# Designing a minibinder against a Planctomycetaceae STAS domain-containing protein

The target was a STAS domain-containing protein from Planctomycetaceae.

Target sequence: MKTAQETFDVYQSGELCVIGFGDRDPLDISVPDCQDELNRLIEKTGGKALAVDMTGLKLIASGMLGLLASLNRDGVRVMLFNPSEDILEVLDITNLNQLISTHTVEV

Starting binder sequence: LKVELVNFRKGYLVFIFFDDGDVHPVAALKKSEKKVTKTFERNGKEKEVEIYRVSDNEIVVIFNGEVYRFKIV

Backbone model:
Amino acid sequence: MKTAQETFDVYQSGELCVIGFGDRDPLDISVPDCQDELNRLIEKTGGKALAVDMTGLKLIASGMLGLLASLNRDGVRVMLFNPSEDILEVLDITNLNQLISTHTVEV
Amino acid sequence: LKVELVNFRKGYLVFIFFDDGDVHPVAALKKSEKKVTKTFERNGKEKEVEIYRVSDNEIVVIFNGEVYRFKIV
């Protein structure tokens, strides 16, 4: 199986998929390409949950949040890890924090 | 019920898949730690999870009196 995606890195795949964006510039990430790659990952693995590592990301495109919300509406449990204060504020303003859980972990 | 251990950054996360389809990240273990005990609330009840690094290559998670063993590298 390919373990690398163009728009994200896969930490783990399966019933729980865990991904991160590595050193990629969030403004350079194509939302449509990320959507295709995420849908492919979830379909191939039968993923029921998606954990997204947001450590070190200062911001995220609104389209990306919309993508994550659509996955949640389709029955995939979406969890964000270590989102910045700015990302947390956007989640609060958009009420996406009612659909997408956030978690701060120290590892 | 299903317990998963995930390599995450410089440590490990523990997730629990409950039979009703709910998923929680319940604890984290730094690579420098040998034992972590965490509590969380579920359905109005406090639950406890314990994580032990029992060797260089094995982590054990204890939840609801059940033992879940994970090989690591």
């Amino acid at each position: 199986m390919k373990t690398a995606q163009e728009t994200f890195d896969v930490y783990q795949s399966g019933e729980l998929c865990v991904i991160g964006f590595g050193d990629r510039d969030p403004l350079d990430i194509s939302v449509p390409d990320c959507q295709d790659e995420l849908n492919r990952l979830i379909e191939k693995t039968g993923g029921k949950a998606l954990a997204v590592d947001m450590t070190g990301l200062k911001l995220i495109a609104s389209g990306m949040l919309g993508l994550l919300a659509s996955l949640n509406r389709d029955g995939v449990r979406v969890m964000l890890f270590n989102p910045s204060e700015d990302i947390l504020e956007v989640l609060d303003i958009t009420n996406l924090n009612q659909l997408i859980s956030t978690h701060t972990v120290e590892v | 019920l299903k317990v998963e251990l995930v390599n995450f950054r410089k440590g490990y996360l523990v997730f629990i898949f409950f039979d009703d389809g709910d998923v929680h990240p319940v604890a984290a273990l730094k690579k420098s730690e040998k034992k972590v005990t965490k509590t969380f609330e579920r359905n109005g009840k406090e639950k406890e999870v314990e994580i032990y690094r029992v060797s260089d290559n094995e982590i054990v998670v204890i939840f609801n009196g059940e033992v879940y063993r994970f090989k690591i590298v």

Nothing was tested in the laboratory: all structures and effects on binding are a model's predictions.

## 1. K10V and Y12P

With K10V and Y12P, the modelled interface deteriorated relative to the starting design. Both binder residues had only grazed target V107. The new loop valine met target T55, while the proline stayed peripheral. Binder R9 exchanged its salt bridge to target D53 for one to target D23. Proline restricts the backbone and may have disturbed the adjoining loop, but the changes were not tested separately.

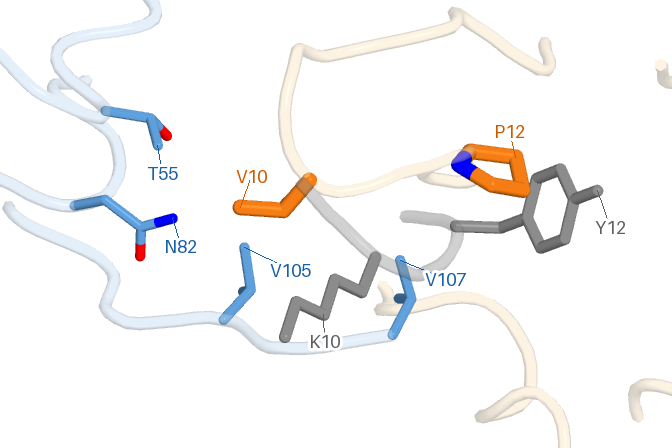
K10V and Y12P near target T55, N82, V105 and V107, with the old binder laid onto the new pose, old side chains gray, new ones orange and target residues blue. These views use one predicted model apiece and draw its polar contacts as dashes; the text follows the consensus of the predictions, so the two can differ.

## 2. R9N and F15N

The pair R9N and F15N was far inferior to the starting design by the score. Binder R9 had formed a salt bridge with target D53 and a hydrogen bond to the target T55 backbone. Binder F15, on strand 2, had covered target L16, A51, M79 and F81. Asparagine supplies neither the charge nor the broad nonpolar surface, and the model could not place this binder reliably.

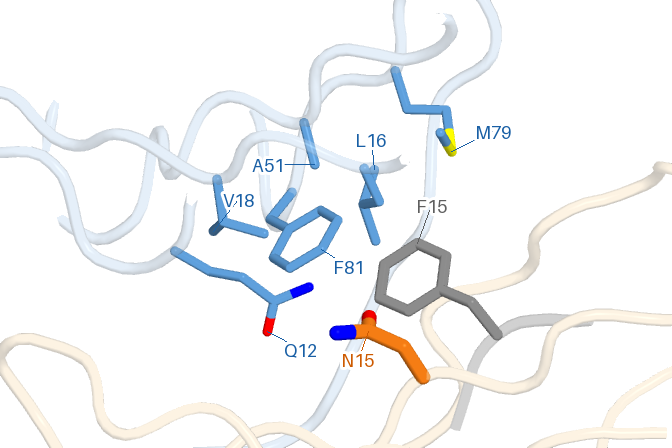
F15N with target Q12, L16, V18, A51, M79 and F81.

## 3. F15I

F15I alone was expected to hurt binding severely. Of the hydrophobic patch under the phenylalanine, isoleucine reached only target F81, and only marginally. Hydrogen bonds from binder R9 and V23 also disappeared. Nonpolar character was apparently not enough, and the site seemed to need the reach and flat face of the ring.

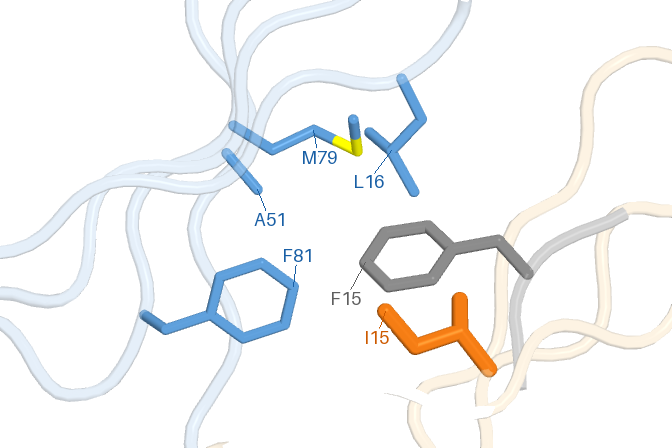
F15I with target L16, A51, M79 and F81.

## 4. P25I

The modelled interface deteriorated sharply with P25I. On binder strand 3, proline had rested against target M79, F81 and H103. Isoleucine kept the latter two but met target V105 in place of M79, and binder F8 lost touch with target V18 and V105. The compact proline ring may have allowed a close fit that a branched side chain disrupted.

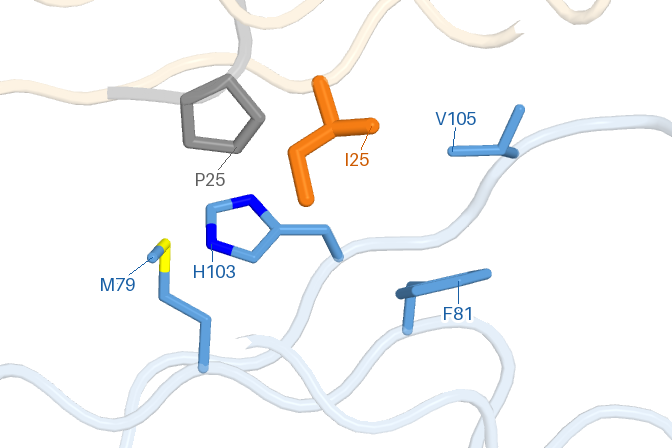
P25I with target M79, F81, H103 and V105.

## 5. F8L

F8L gave a design that was inferior by the score. On binder strand 1, F8 had spanned target Y11, V18, D53, F81 and V105. Leucine retained Y11 and F81 and added target V107, but lost the rest. Binder R9 also let go of target D53 and T55, suggesting that the ring helped position its neighbor.

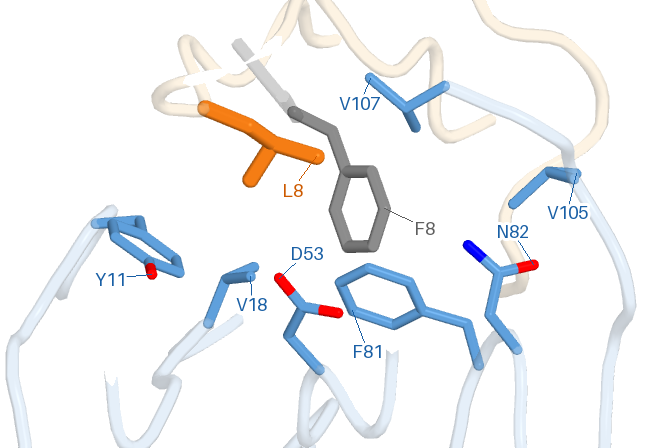
F8L with target Y11, V18, D53, F81, V105 and V107.

## 6. F17Q and V23I

Together, F17Q and V23I improved the modelled interface and were carried forward as the best design so far. Binder F17 had lain against target E15 and L16, whereas glutamine only brushed target E15 and K48. Binder V23 had touched target R77 and made a backbone hydrogen bond to it, while isoleucine lightly contacted target A49, R77 and M79. A polar residue may suit the charged rim better, but these sparse contacts did not explain the gain or show which change produced it.

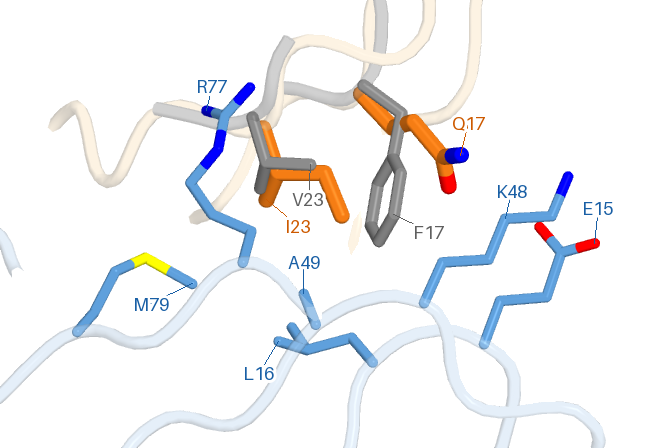
F17Q and V23I with target E15, L16, K48, A49, R77 and M79.

## 7. E4S and F15L

Combining E4S with F15L was expected to hurt greatly compared with the best design so far. The short serine lost the hydrogen bond that binder E4 had made to target Q12. Leucine only skimmed target L16 and F81 and no longer reached target M79. The thinner coverage echoed F15I, although either change could have contributed.

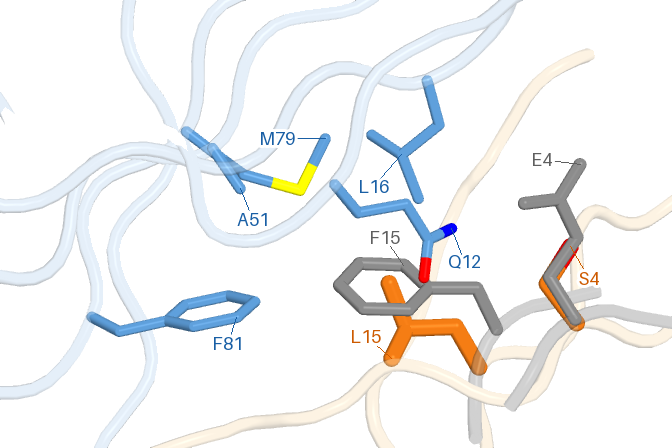
E4S and F15L with target Q12, L16, A51, M79 and F81.

## 8. R9H and A28L

R9H with A28L proved inferior by the score. Histidine still hydrogen-bonded to target D53 and T55, but the arginine's salt bridge was gone. Leucine made firmer contact with target V105 than the alanine had, while binder L13 lost its own contact there. Replacing a positive charge with a mostly neutral ring beside an aspartate was a plausible cost, though it was not isolated.

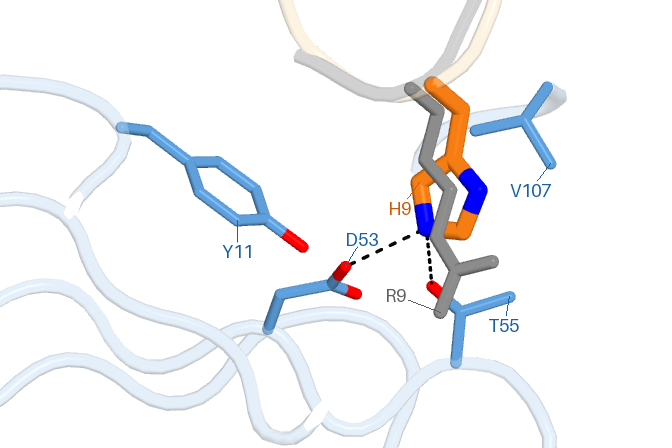
R9H with target Y11, D53, T55 and V107.

## 9. F8M

F8M caused a large deterioration in the modelled interface. Methionine kept the phenylalanine's contacts with target Y11, D53 and F81 but lost V18 and V107. As with F8L, binder R9 came away from target D53 and T55. A flexible chain appeared to be a poor substitute for the rigid ring.

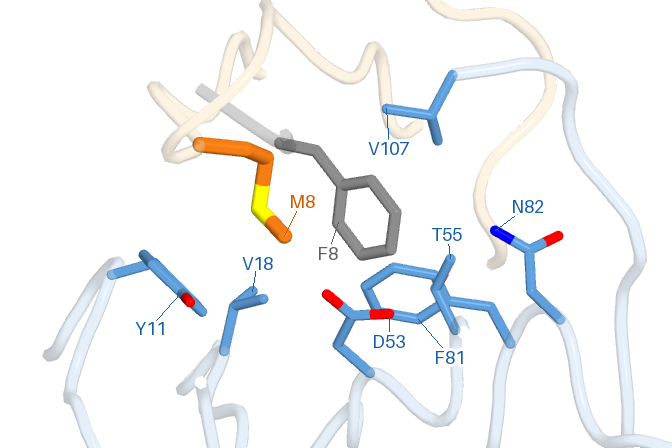
F8M with target Y11, V18, D53, T55, F81 and V107.

## 10. G11T

G11T left the score essentially unchanged and was not retained. Glycine, on binder strand 2, had been in slight contact with target V107, and threonine added a hydrogen bond to the target E106 backbone. Binder V6 and K30 lost contact with target Q12 and V107, respectively, which may have offset the new bond.

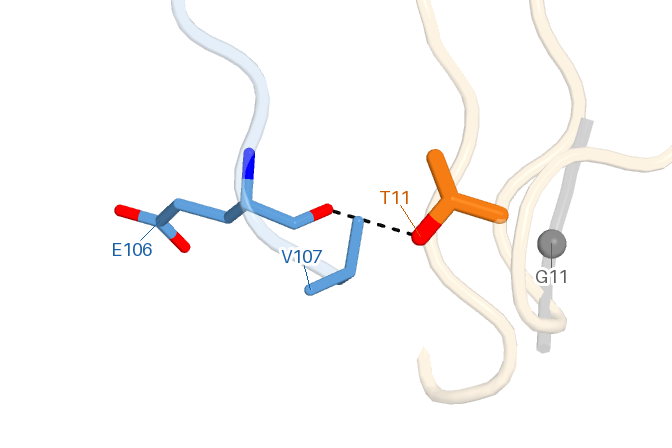
G11T with target E106 and V107.

## 11. V60I

V60I was expected neither to help nor to hurt, and valine was kept. Neither side chain, on binder strand 6, made lasting contact with the target, consistent with a conservative change away from the interface.

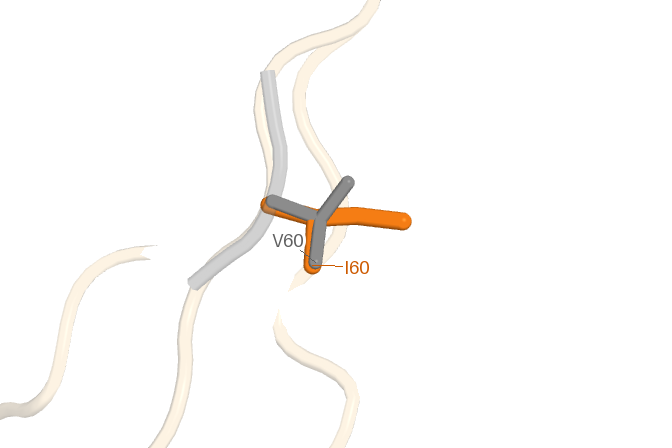
V60I, with no target residue close enough to be drawn.

## 12. V6F

By the score, V6F was far inferior to the best design so far. Binder V6, on strand 1, had fitted against target Q12 and V18. With phenylalanine there, the model found no dependable arrangement of the complex. The ring was probably too bulky for the space.

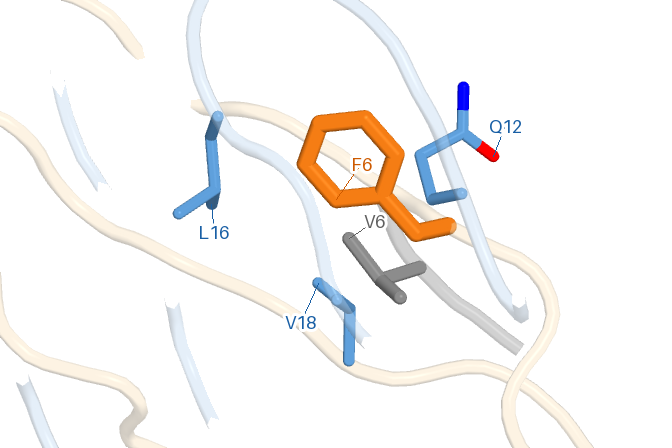
V6F with target Q12, L16 and V18.

## 13. G11T and H24E

G11T combined with H24E was expected to help, and this became the best design so far. Threonine again bonded to the target E106 backbone. On binder strand 3, H24 had made no persistent contact, whereas glutamate formed a salt bridge with target R77, taking over from binder D22. Since G11T alone had been neutral, the gain probably came from the glutamate or from the two changes acting together.

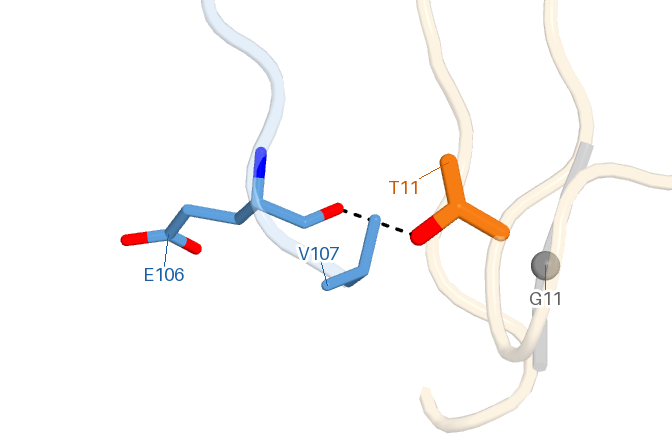
G11T with target E106 and V107.

## 14. F15L and I23V

The modelled interface deteriorated when F15L was paired with I23V. Leucine held target M79 and F81 but lost L16. Binder I23, which had touched target A49 and made a backbone hydrogen bond to target R77, gave way to a valine that met target H103 instead. Binder E4 moved from target Q12 to R77, suggesting that the binder had shifted across the surface with these smaller side chains.

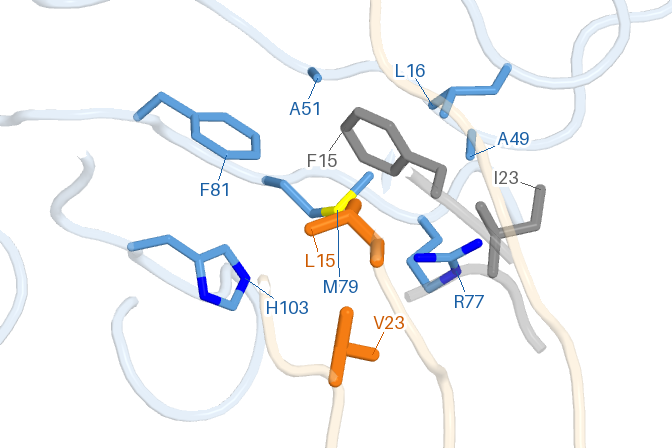
F15L and I23V with target L16, A49, R77, M79, F81 and H103.

## 15. E4Y

E4Y was superior by the score and was added to the best design so far. Tyrosine replaced the glutamate's hydrogen bond to target Q12 with packing against target Q12 and L16. Binder V6 regained target Q12 and binder F15 extended to target V18 and A51, although binder K2 lost its salt bridge to target E15. The ring probably helped by covering more nonpolar surface, and removing a negative charge near E15 may also have contributed.

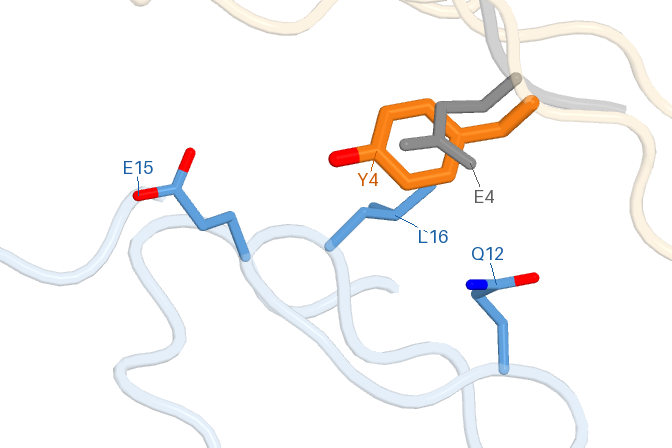
E4Y with target Q12, E15 and L16.

## 16. K30G

With K30G, the modelled interface was about as good as before, and lysine stayed. Glycine removed the salt bridge from binder strand 3 to target E106 and made no contact of its own. That charge pair evidently contributed little, perhaps because it lay at the edge of the site.

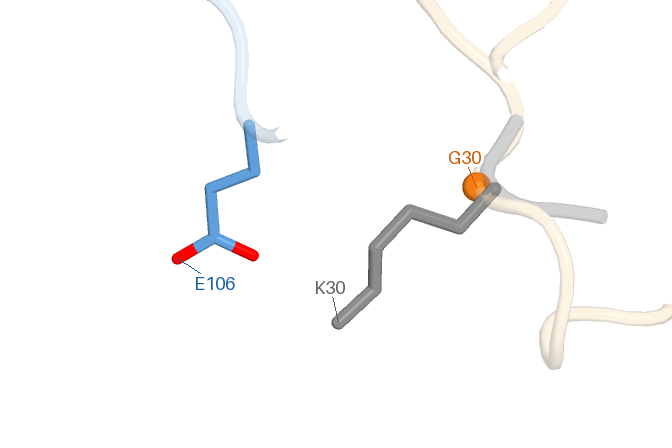
K30G with target E106.

## 17. K10E and A28N

K10E and A28N made no appreciable difference to the score and were not adopted. Despite the reversed charge, binder position 10 still only grazed target V107. Asparagine sat more firmly against target V105 than alanine had, while binder T11 lost its hydrogen bond to target E106. These peripheral contacts seemed to carry little weight.

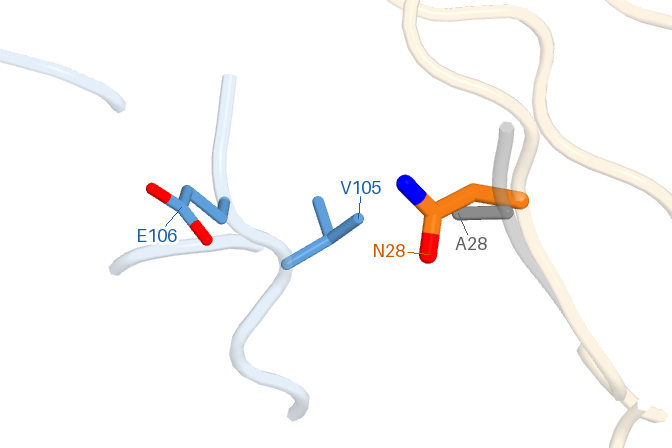
A28N with target V105 and E106.

## 18. F8M and K30Y

The changes F8M and K30Y were expected to hurt substantially. Methionine failed to reach target V105 and V107, both contacted by binder F8, and tyrosine lost the salt bridge to target E106. Because F8M alone had been very costly and removing the lysine had been neutral, the methionine was the likelier cause.

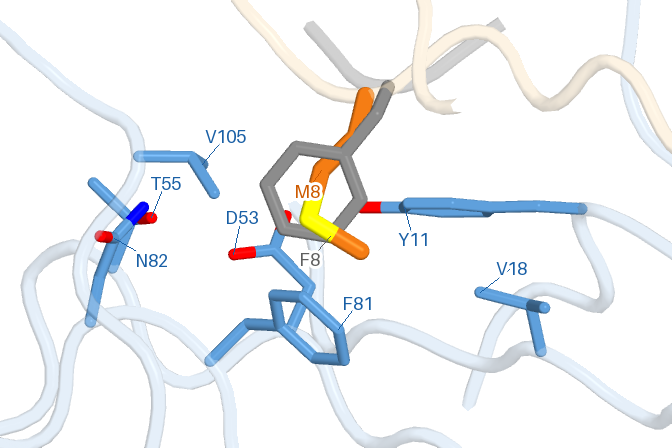
F8M with target Y11, V18, D53, T55, F81 and V105.

## 19. V6Q and F8Y

With V6Q and F8Y, the modelled interface deteriorated markedly. Glutamine kept the valine's contact with target V18 but lost Q12. Tyrosine preserved most of the phenylalanine's packing and added hydrogen bonds to target D53, T55 and N82, while binder R9 lost its bond to the T55 backbone. The hydroxyl may have competed with R9, or glutamine may have fitted poorly in a tight site. The two effects could not be separated.

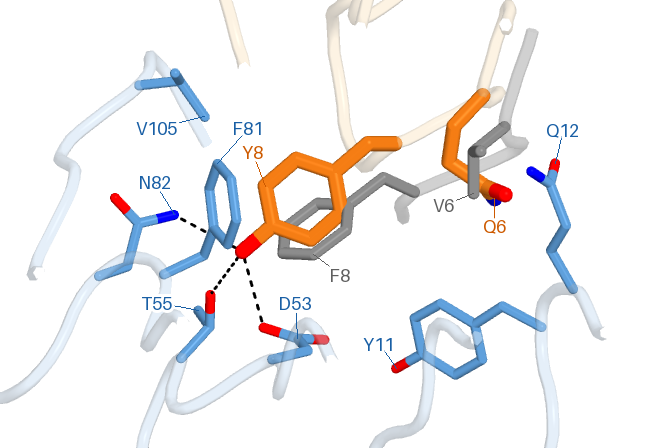
V6Q and F8Y with target Y11, Q12, D53, T55, F81 and N82.

## The resulting design

Design 15 was the best overall. It carried E4Y, G11T, F17Q, V23I and H24E, was far superior to the start by the score, and had a confidently predicted interface.

Final binder sequence: LKVYLVNFRKTYLVFIQFDDGDIEPVAALKKSEKKVTKTFERNGKEKEVEIYRVSDNEIVVIFNGEVYRFKIV

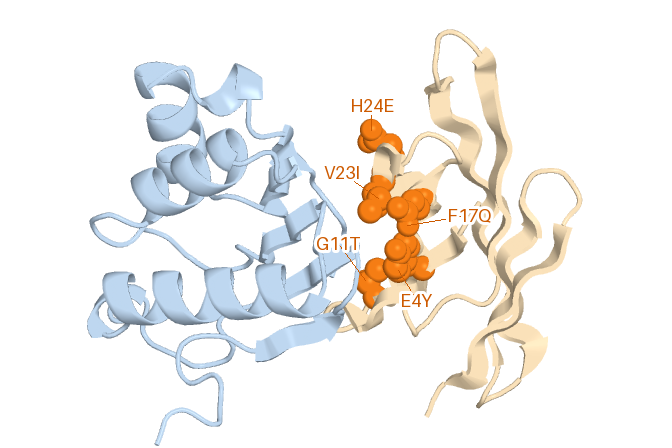
The whole final complex, with the target pale blue, the binder pale orange and side chains that differ from the start as orange spheres.

## What the predictions favor

The predictions favored a hydrophobic center built on two binder phenylalanines: F8 against target Y11, D53, F81, V105 and V107, and F15 over target L16, V18, A51, M79 and F81. Every design that replaced either was inferior. Binder L13, never varied, added contact with target F81 and V105. Compact side chains were preferred at binder V6, against target Q12 and V18, and P25, against target M79, F81 and H103, while binder position 4 benefited from a tyrosine covering target Q12 and L16.

Around this center, the favored design paired binder R9 with target D53 and binder E24 with target R77. Binder Q17 hydrogen-bonded to target E15, and binder I23 lay against target E15, L16 and A49. These four positions were only changed alongside others, so their individual contributions were less certain. The bonds from binder T11 and K30 to target E106 appeared dispensable.

The predictions argued against nonaromatic replacements at binder positions 8 and 15, added bulk at 6 and 25, and changes that pulled R9 away from target D53 and T55. Extra hydrogen bonds alone did not ensure a better predicted interface.